# Changes to an antibody Fv against a Brassica RING-type E3 ubiquitin transferase

The target was a RING-type E3 ubiquitin transferase from Brassica, possibly a single domain of it: MYRFFFQVPDYLCCNITLEIFRDPVISPSGVTCERAAILEHINKVGKFDPITREKLDPSKLVPNLAIKEAVAAYLERHVWAYKVGS

The starting Fv, numbered sequentially along each chain, was: VH: QVQLQESGPGLVKPSETLSLTCTVSGGSISSGIDYWGWIRQPPGKGLEWIGSINYTGITHYNPSLKSRVTISVDTSKNQFSLKMNSMTAADTAVYYCARQEFRLRPGGGVRFHAQFDYWGQGTLVTVSS VL: QSALTQPPSVSGAPGQRVAISCTGSSANIGGGFAVHWYQQLPRTAPKLLIYGNDKRPSGVPDRFSGSQSGTSASLVITGLQPEDEADYFCQSRYGIRAINVFGTGTKVTVL

Co-folded model of the target and the binder:
Amino acid sequence: MYRFFFQVPDYLCCNITLEIFRDPVISPSGVTCERAAILEHINKVGKFDPITREKLDPSKLVPNLAIKEAVAAYLERHVWAYKVGS
Amino acid sequence: QVQLQESGPGLVKPSETLSLTCTVSGGSISSGIDYWGWIRQPPGKGLEWIGSINYTGITHYNPSLKSRVTISVDTSKNQFSLKMNSMTAADTAVYYCARQEFRLRPGGGVRFHAQFDYWGQGTLVTVSS
Amino acid sequence: QSALTQPPSVSGAPGQRVAISCTGSSANIGGGFAVHWYQQLPRTAPKLLIYGNDKRPSGVPDRFSGSQSGTSASLVITGLQPEDEADYFCQSRYGIRAINVFGTGTKVTVL
């Protein structure tokens, strides 16, 4: 029986995918999304932030390295808990 | 008010594929980040979540059903659909579609409440020869 | 995946208080995932009754209340009325992914 970590903190999860970030990007408005998810949003819906509805220039999305490092640290401490139930 | 309505056959033969569609009215699948889910209930039994999809096509499935379930979305028709392969008598149930509402905090934090706030009426699917 | 455990039935007379437990684990309720409650009247679809542990949607009477502590949640009905006779389900999320889990369900009988 593995000990699951109860919950990935919400701030390490993408609002669109509902999953832990793998490639977090941040817009000038300060909203962080998973890169693949925000690009798919732009392709299907339009060049605006899905939460704030402000105009969004895809070229101004940059990696959120702070969140990426926080995710890496979190997973390193809890890797044993994620192997069960995948 | 958002309204959901299930449509599809009420009878499916064993080993065949169930196909259901949920039509959304009074709101738009693409207007926010909410998810849209399928839940089933065998007669006289409890609720079982099947899976959910959002406007971009991102899906999450019940692991016990994932191998035979596909959920899809057509935002231009404001519909989402369930396909379930290899049906057996154990799959006889009322199938509901529902909106899974997510609440966000001001200032960019996320609240994952994930409640099912609007439900369709349900459609009985019987698996029988 | 394990369902959230609820008593199969509870009963009370009109005007009484009944409580319905929803028992989970560290993987769901105990991990900080909110608990939602649904009322299902006979032969109808479920209806959201309580969300976010303790919040009532518009139109739900204040005699319905919810709470969460540790790995468990509770729905309390005070001033029980005949129309409260229904099935009640809790729901939360499970594990590290966006997986939803319903409780086993509780039939409330009004005596």

All structures and effects on binding described here were computational predictions, not measurements.

## Heavy R111->Q

The first variant replaced heavy R111, in CDR-H3, which only grazed target D10. No change in affinity was expected, and the starting design remained the current lead. Glutamine made the same glancing contact, so the arginine's positive charge apparently contributed little despite the nearby acid.

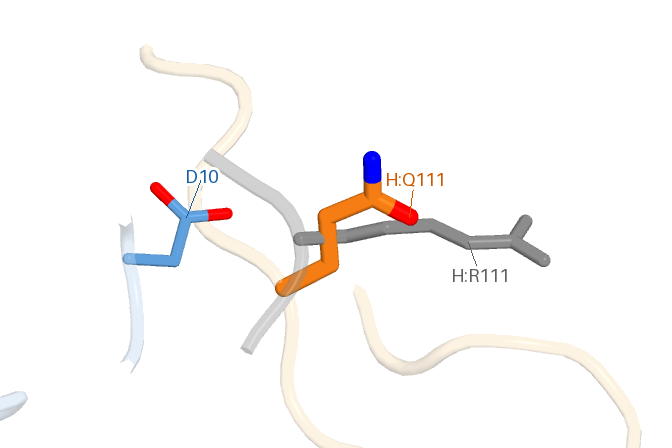
Heavy R111->Q beside target D10, with the old side chain in gray, the new one in orange and the target in blue. Here and below, any dashes link polar atoms that lie close in one sampled model; the text counts only contacts that most of the models share.

## Heavy Y35->H

Heavy Y35, in CDR-H1, hydrogen-bonded to the backbone of target I16 and T17 and packed against L18 in the same loop. Changing it to histidine was expected to reduce affinity, and the change was dropped. The smaller ring still lay against L18, but both hydrogen bonds were gone. Histidine probably could not reach as far as the tyrosine hydroxyl.

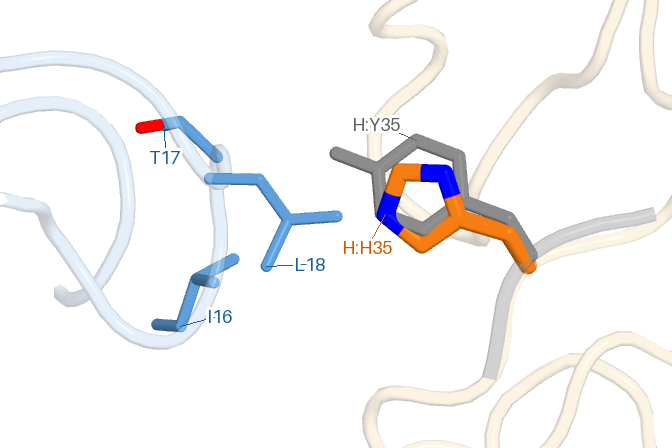
Heavy Y35->H with target I16, T17 and L18.

## Heavy N54->P

In CDR-H2, heavy N54 also hydrogen-bonded to the backbone of target I16. The proline variant was expected to be a much weaker binder and was discarded. It could not be placed on the target with confidence, so no new contacts could be read. Proline has no hydrogen to donate and restricts the backbone, so it may have both removed the bond and distorted the loop.

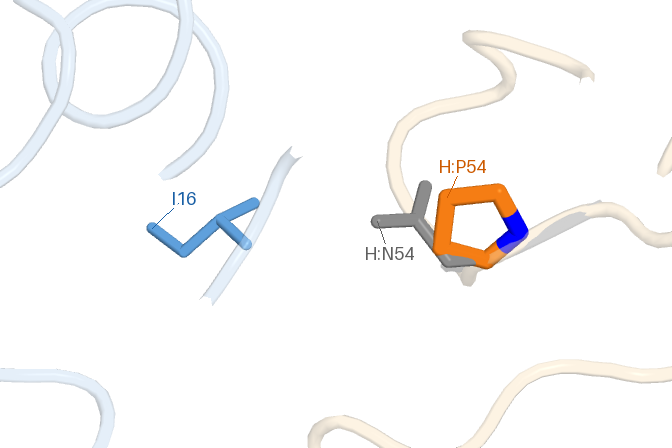
Heavy N54->P near target I16, with the variant laid onto the earlier design's pose.

## Light I96->A

Light I96, in CDR-L3, packed against target V8. Trimming it to alanine was expected to leave affinity about the same, and the current lead kept its isoleucine. Alanine made no consistent contact with the target, which suggested that this bit of hydrophobic packing was dispensable.

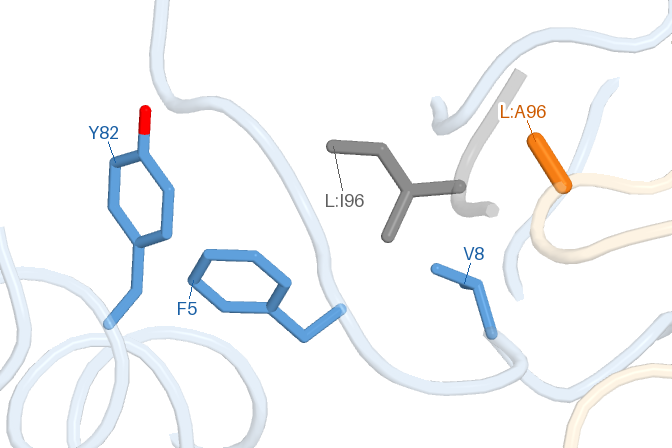
Light I96->A with target F5, V8 and Y82.

## Heavy R111->N

Next, asparagine replaced the arginine that brushed target D10. This variant was expected to bind about as well as the current lead and was not retained. The shorter side chain had no steady hold on the target. Together with the glutamine result, this implied that heavy 111 carried little of the interface.

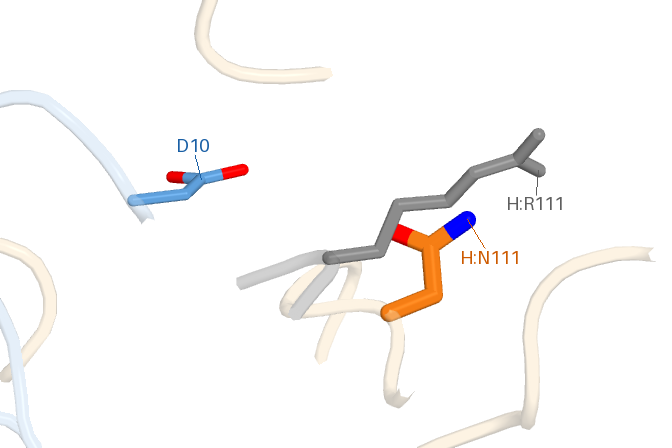
Heavy R111->N near target D10.

## Heavy G109->L

Heavy G109, in CDR-H3, had no regular contact with the target. Leucine here was expected to enhance affinity, and the variant became the current lead. The new side chain only skimmed target N15, too little to explain the result. Replacing a flexible glycine might have steadied the long loop, but that was conjecture.

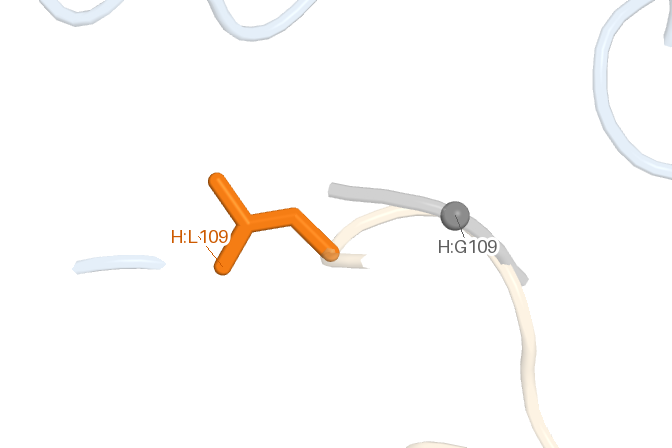
Heavy G109->L, with no target residue close enough to be drawn.

## Heavy Y35->W

Tryptophan offered a larger ring in place of heavy Y35, which bonded to the backbone of target I16 and T17 and leaned on L18. A weaker binder was expected, so tyrosine stayed. Tryptophan packed against both T17 and L18 but made neither hydrogen bond. As with histidine, an aromatic ring seemed a poor substitute for a well-placed hydroxyl.

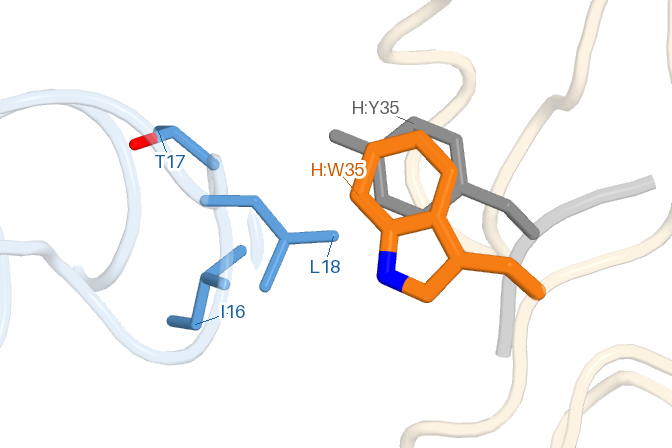
Heavy Y35->W with target I16, T17 and L18.

## Heavy F112->Q and light G95->N

This variant changed both CDR3 loops. In the current lead, heavy F112 rested on target N15, while light G95 lightly touched target F6, Q7 and V8. Together the changes were expected to reduce affinity, and the pair was rejected.

Heavy Q112 had no stable target contact. Light N95 packed against F4 and V8 and hydrogen-bonded to the backbone of F6 and V8, and heavy R111 settled against D10. Losing the phenylalanine may have outweighed these additions, but the two changes could not be judged separately.

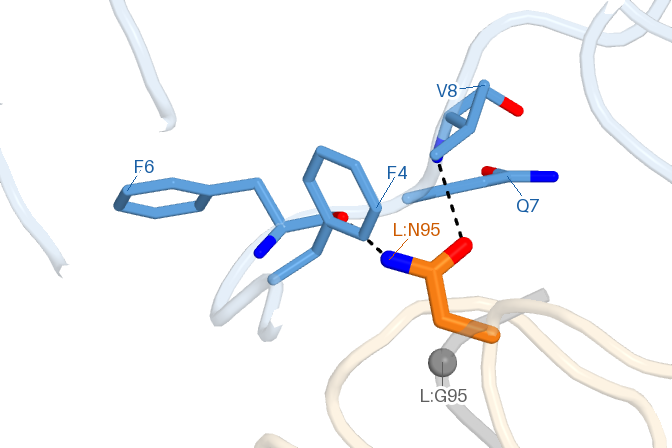
Light G95->N with target F4, F6, Q7 and V8.

## Light F33->Y

Light F33, in CDR-L1, had only a marginal contact with target Q7. Adding a hydroxyl was expected to make no real difference to affinity, and the current lead stood. Tyrosine grazed Q7, V8 and D10, and elsewhere heavy L104 packed against target I51. The hydroxyl formed no hydrogen bond to the target, perhaps explaining why it added so little.

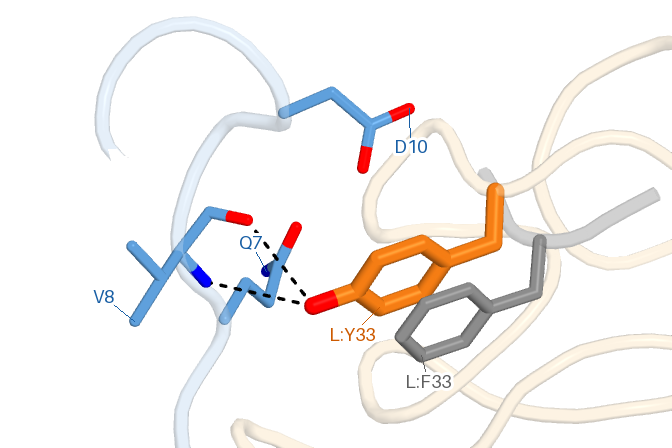
Light F33->Y with target Q7, V8 and D10.

## Heavy F102->H and light G95->F

Heavy F102, in CDR-H3, packed against target L18, and light G95 brushed target F6, Q7 and V8. With histidine and phenylalanine in their respective places, the Fv was expected to be a weaker binder. Neither change was kept.

Heavy H102 still met L18, light F95 packed against V8, and heavy R111 gained a salt bridge to D10. However, heavy S31 lost its backbone hydrogen bond to target R53, and heavy T56 came away from E40. A polar ring may have suited the leucine less well, or the added bulk at light 95 may have shifted the Fv.

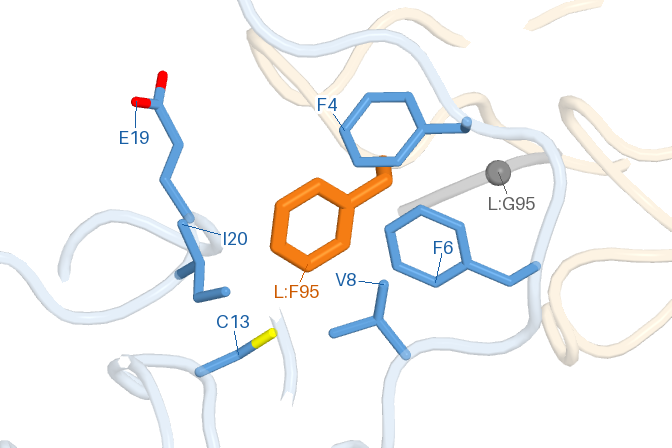
Light G95->F with target F4, F6, V8, C13, E19 and I20.

## Heavy Y35->K

A flexible, charged lysine was then tried for heavy Y35, the partner of target L18 and the I16 and T17 backbone. This was expected to reduce affinity sharply, and it was not carried forward. Lysine preserved the L18 packing but neither hydrogen bond, and heavy H60 no longer packed against target E19. All three replacements had lost the same bonds, and a charge beside a hydrophobic side chain probably made this one costlier.

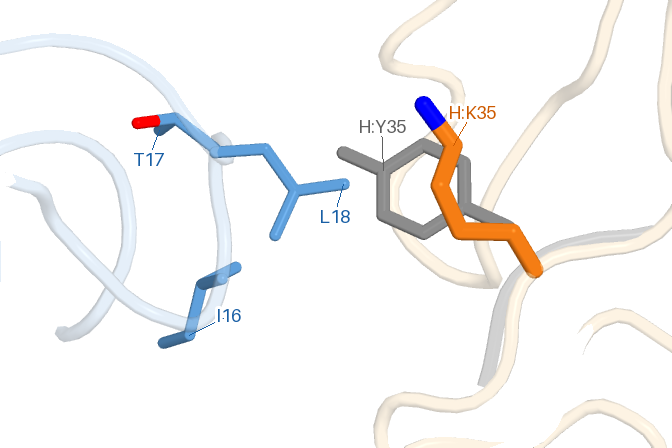
Heavy Y35->K with target I16, T17 and L18.

## Heavy F102->Y

Here heavy F102, lying against target L18, gained a hydroxyl. Affinity was expected to fall, so phenylalanine remained. Tyrosine packed against L18 too, and the contacts alone did not explain the loss. One inference, consistent with the histidine variant, was that this hydrophobic spot disfavored polar groups lacking a partner.

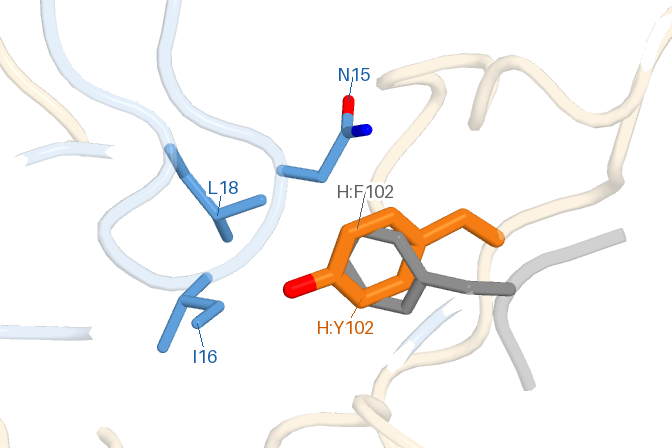
Heavy F102->Y with target N15, I16 and L18.

## Heavy T56->L and light G95->N

Heavy T56, in CDR-H2, sat against a target helix, packing on E40 and making a backbone hydrogen bond with K44. Its change to leucine was combined with asparagine at light G95, which skimmed target F6, Q7 and V8. The variant was expected to be a stronger binder and became the current lead, with heavy L109 retained.

Heavy L56 packed against both E40 and H41, though the K44 bond was gone. Light N95 packed against V8 and hydrogen-bonded to its backbone and to D10. Heavy I33 and L104 also gained packing against target P50 and I51, respectively. Leucine plausibly covered more of the helix, while the amide satisfied polar groups in the target's N-terminal stretch. Neither could take sole credit, and light N95 had already appeared in a variant predicted to bind more weakly.

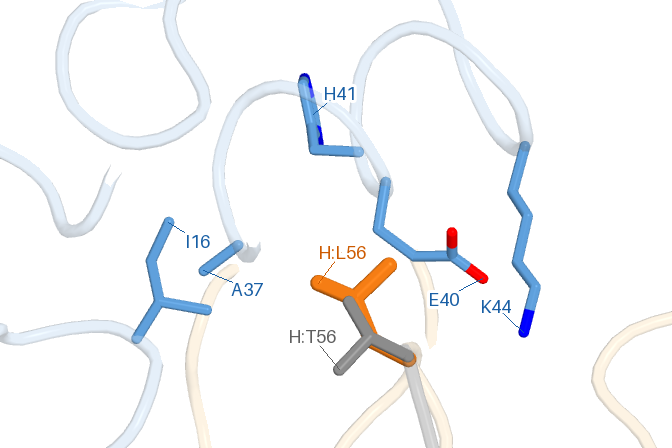
Heavy T56->L with target I16, A37, E40, H41 and K44.

## Heavy V110->N

In the current lead, heavy V110 of CDR-H3 made only slight contact with target D10. Asparagine was expected to leave affinity essentially unchanged and was not adopted. The new residue made a backbone hydrogen bond with target N15. As with heavy 111, side-chain identity seemed to matter little here.

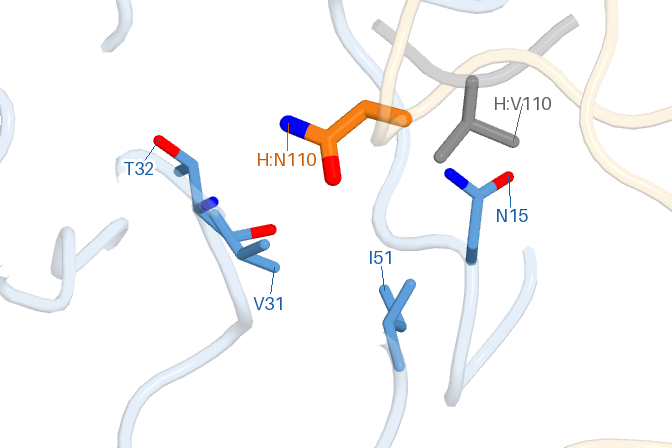
Heavy V110->N with target N15, V31, T32 and I51.

## Heavy F102->L and light Y94->F

Heavy F102 packed against target L18, and light Y94, in CDR-L3, against target F4. Changing them to leucine and phenylalanine, respectively, was expected to give a comparable binder, so the current lead was kept.

Heavy L102 only grazed N15 and L18, and light F94 had no lasting target contact. Heavy Y35 regained a hydrogen bond to the T17 backbone, which may have offset those losses. The result fitted a preference for nonpolar residues at heavy 102, although the paired change left that uncertain.

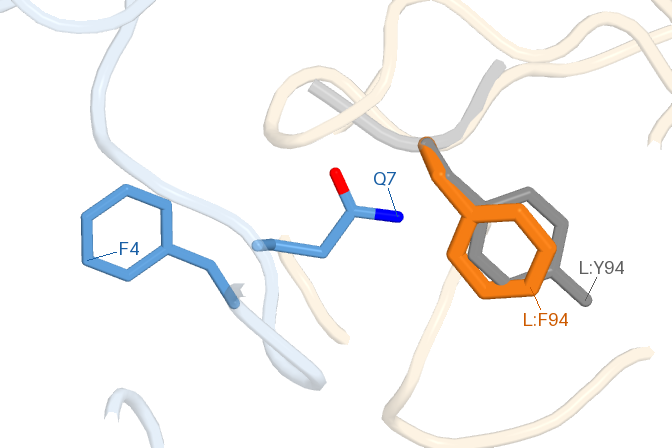
Light Y94->F with target F4 and Q7.

## The final design

The best design overall carried heavy G109->L, heavy T56->L and light G95->N. Its interface was modelled with confidence, and it was expected to be a much stronger binder than the starting Fv.

Its sequence was: VH: QVQLQESGPGLVKPSETLSLTCTVSGGSISSGIDYWGWIRQPPGKGLEWIGSINYLGITHYNPSLKSRVTISVDTSKNQFSLKMNSMTAADTAVYYCARQEFRLRPGGLVRFHAQFDYWGQGTLVTVSS VL: QSALTQPPSVSGAPGQRVAISCTGSSANIGGGFAVHWYQQLPRTAPKLLIYGNDKRPSGVPDRFSGSQSGTSASLVITGLQPEDEADYFCQSRYNIRAINVFGTGTKVTVL

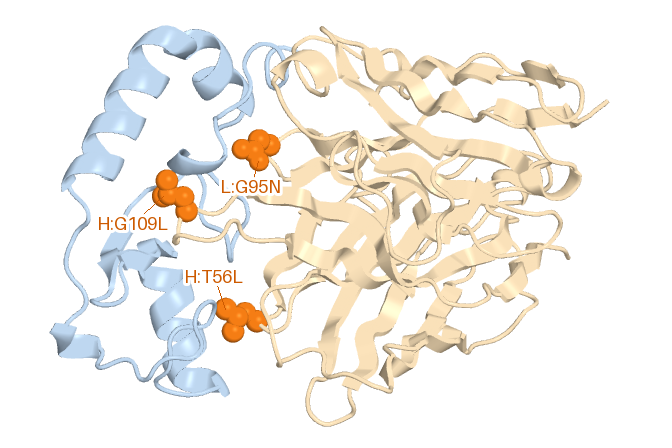
The final complex, with the target in pale blue, the binder in pale orange and the side chains that differ from the start as orange spheres.

## What this target wanted from a binder

The predictions favored a precise fit to the target loop from I16 to E19. Tyrosine at heavy 35 and asparagine at heavy 54 bonded to its backbone, as did heavy H60, which was never varied. Target L18 appeared to want a nonpolar neighbor at heavy 102, with phenylalanine the best-supported choice.

On either side, the predictions favored leucine at heavy 56, against target E40 and H41, together with asparagine at light 95, bonding to target V8 and D10. These were supported only as a pair. Leucine at heavy 109 was favored on its own, despite minimal contact. Heavy 110 and 111 and light 33 and 96 tolerated the changes tried without benefit.

The predictions argued most strongly against proline at heavy 54 and lysine at heavy 35. They also disfavored histidine or tryptophan at heavy 35, tyrosine at heavy 102 and, less certainly, histidine at heavy 102 or glutamine at heavy 112.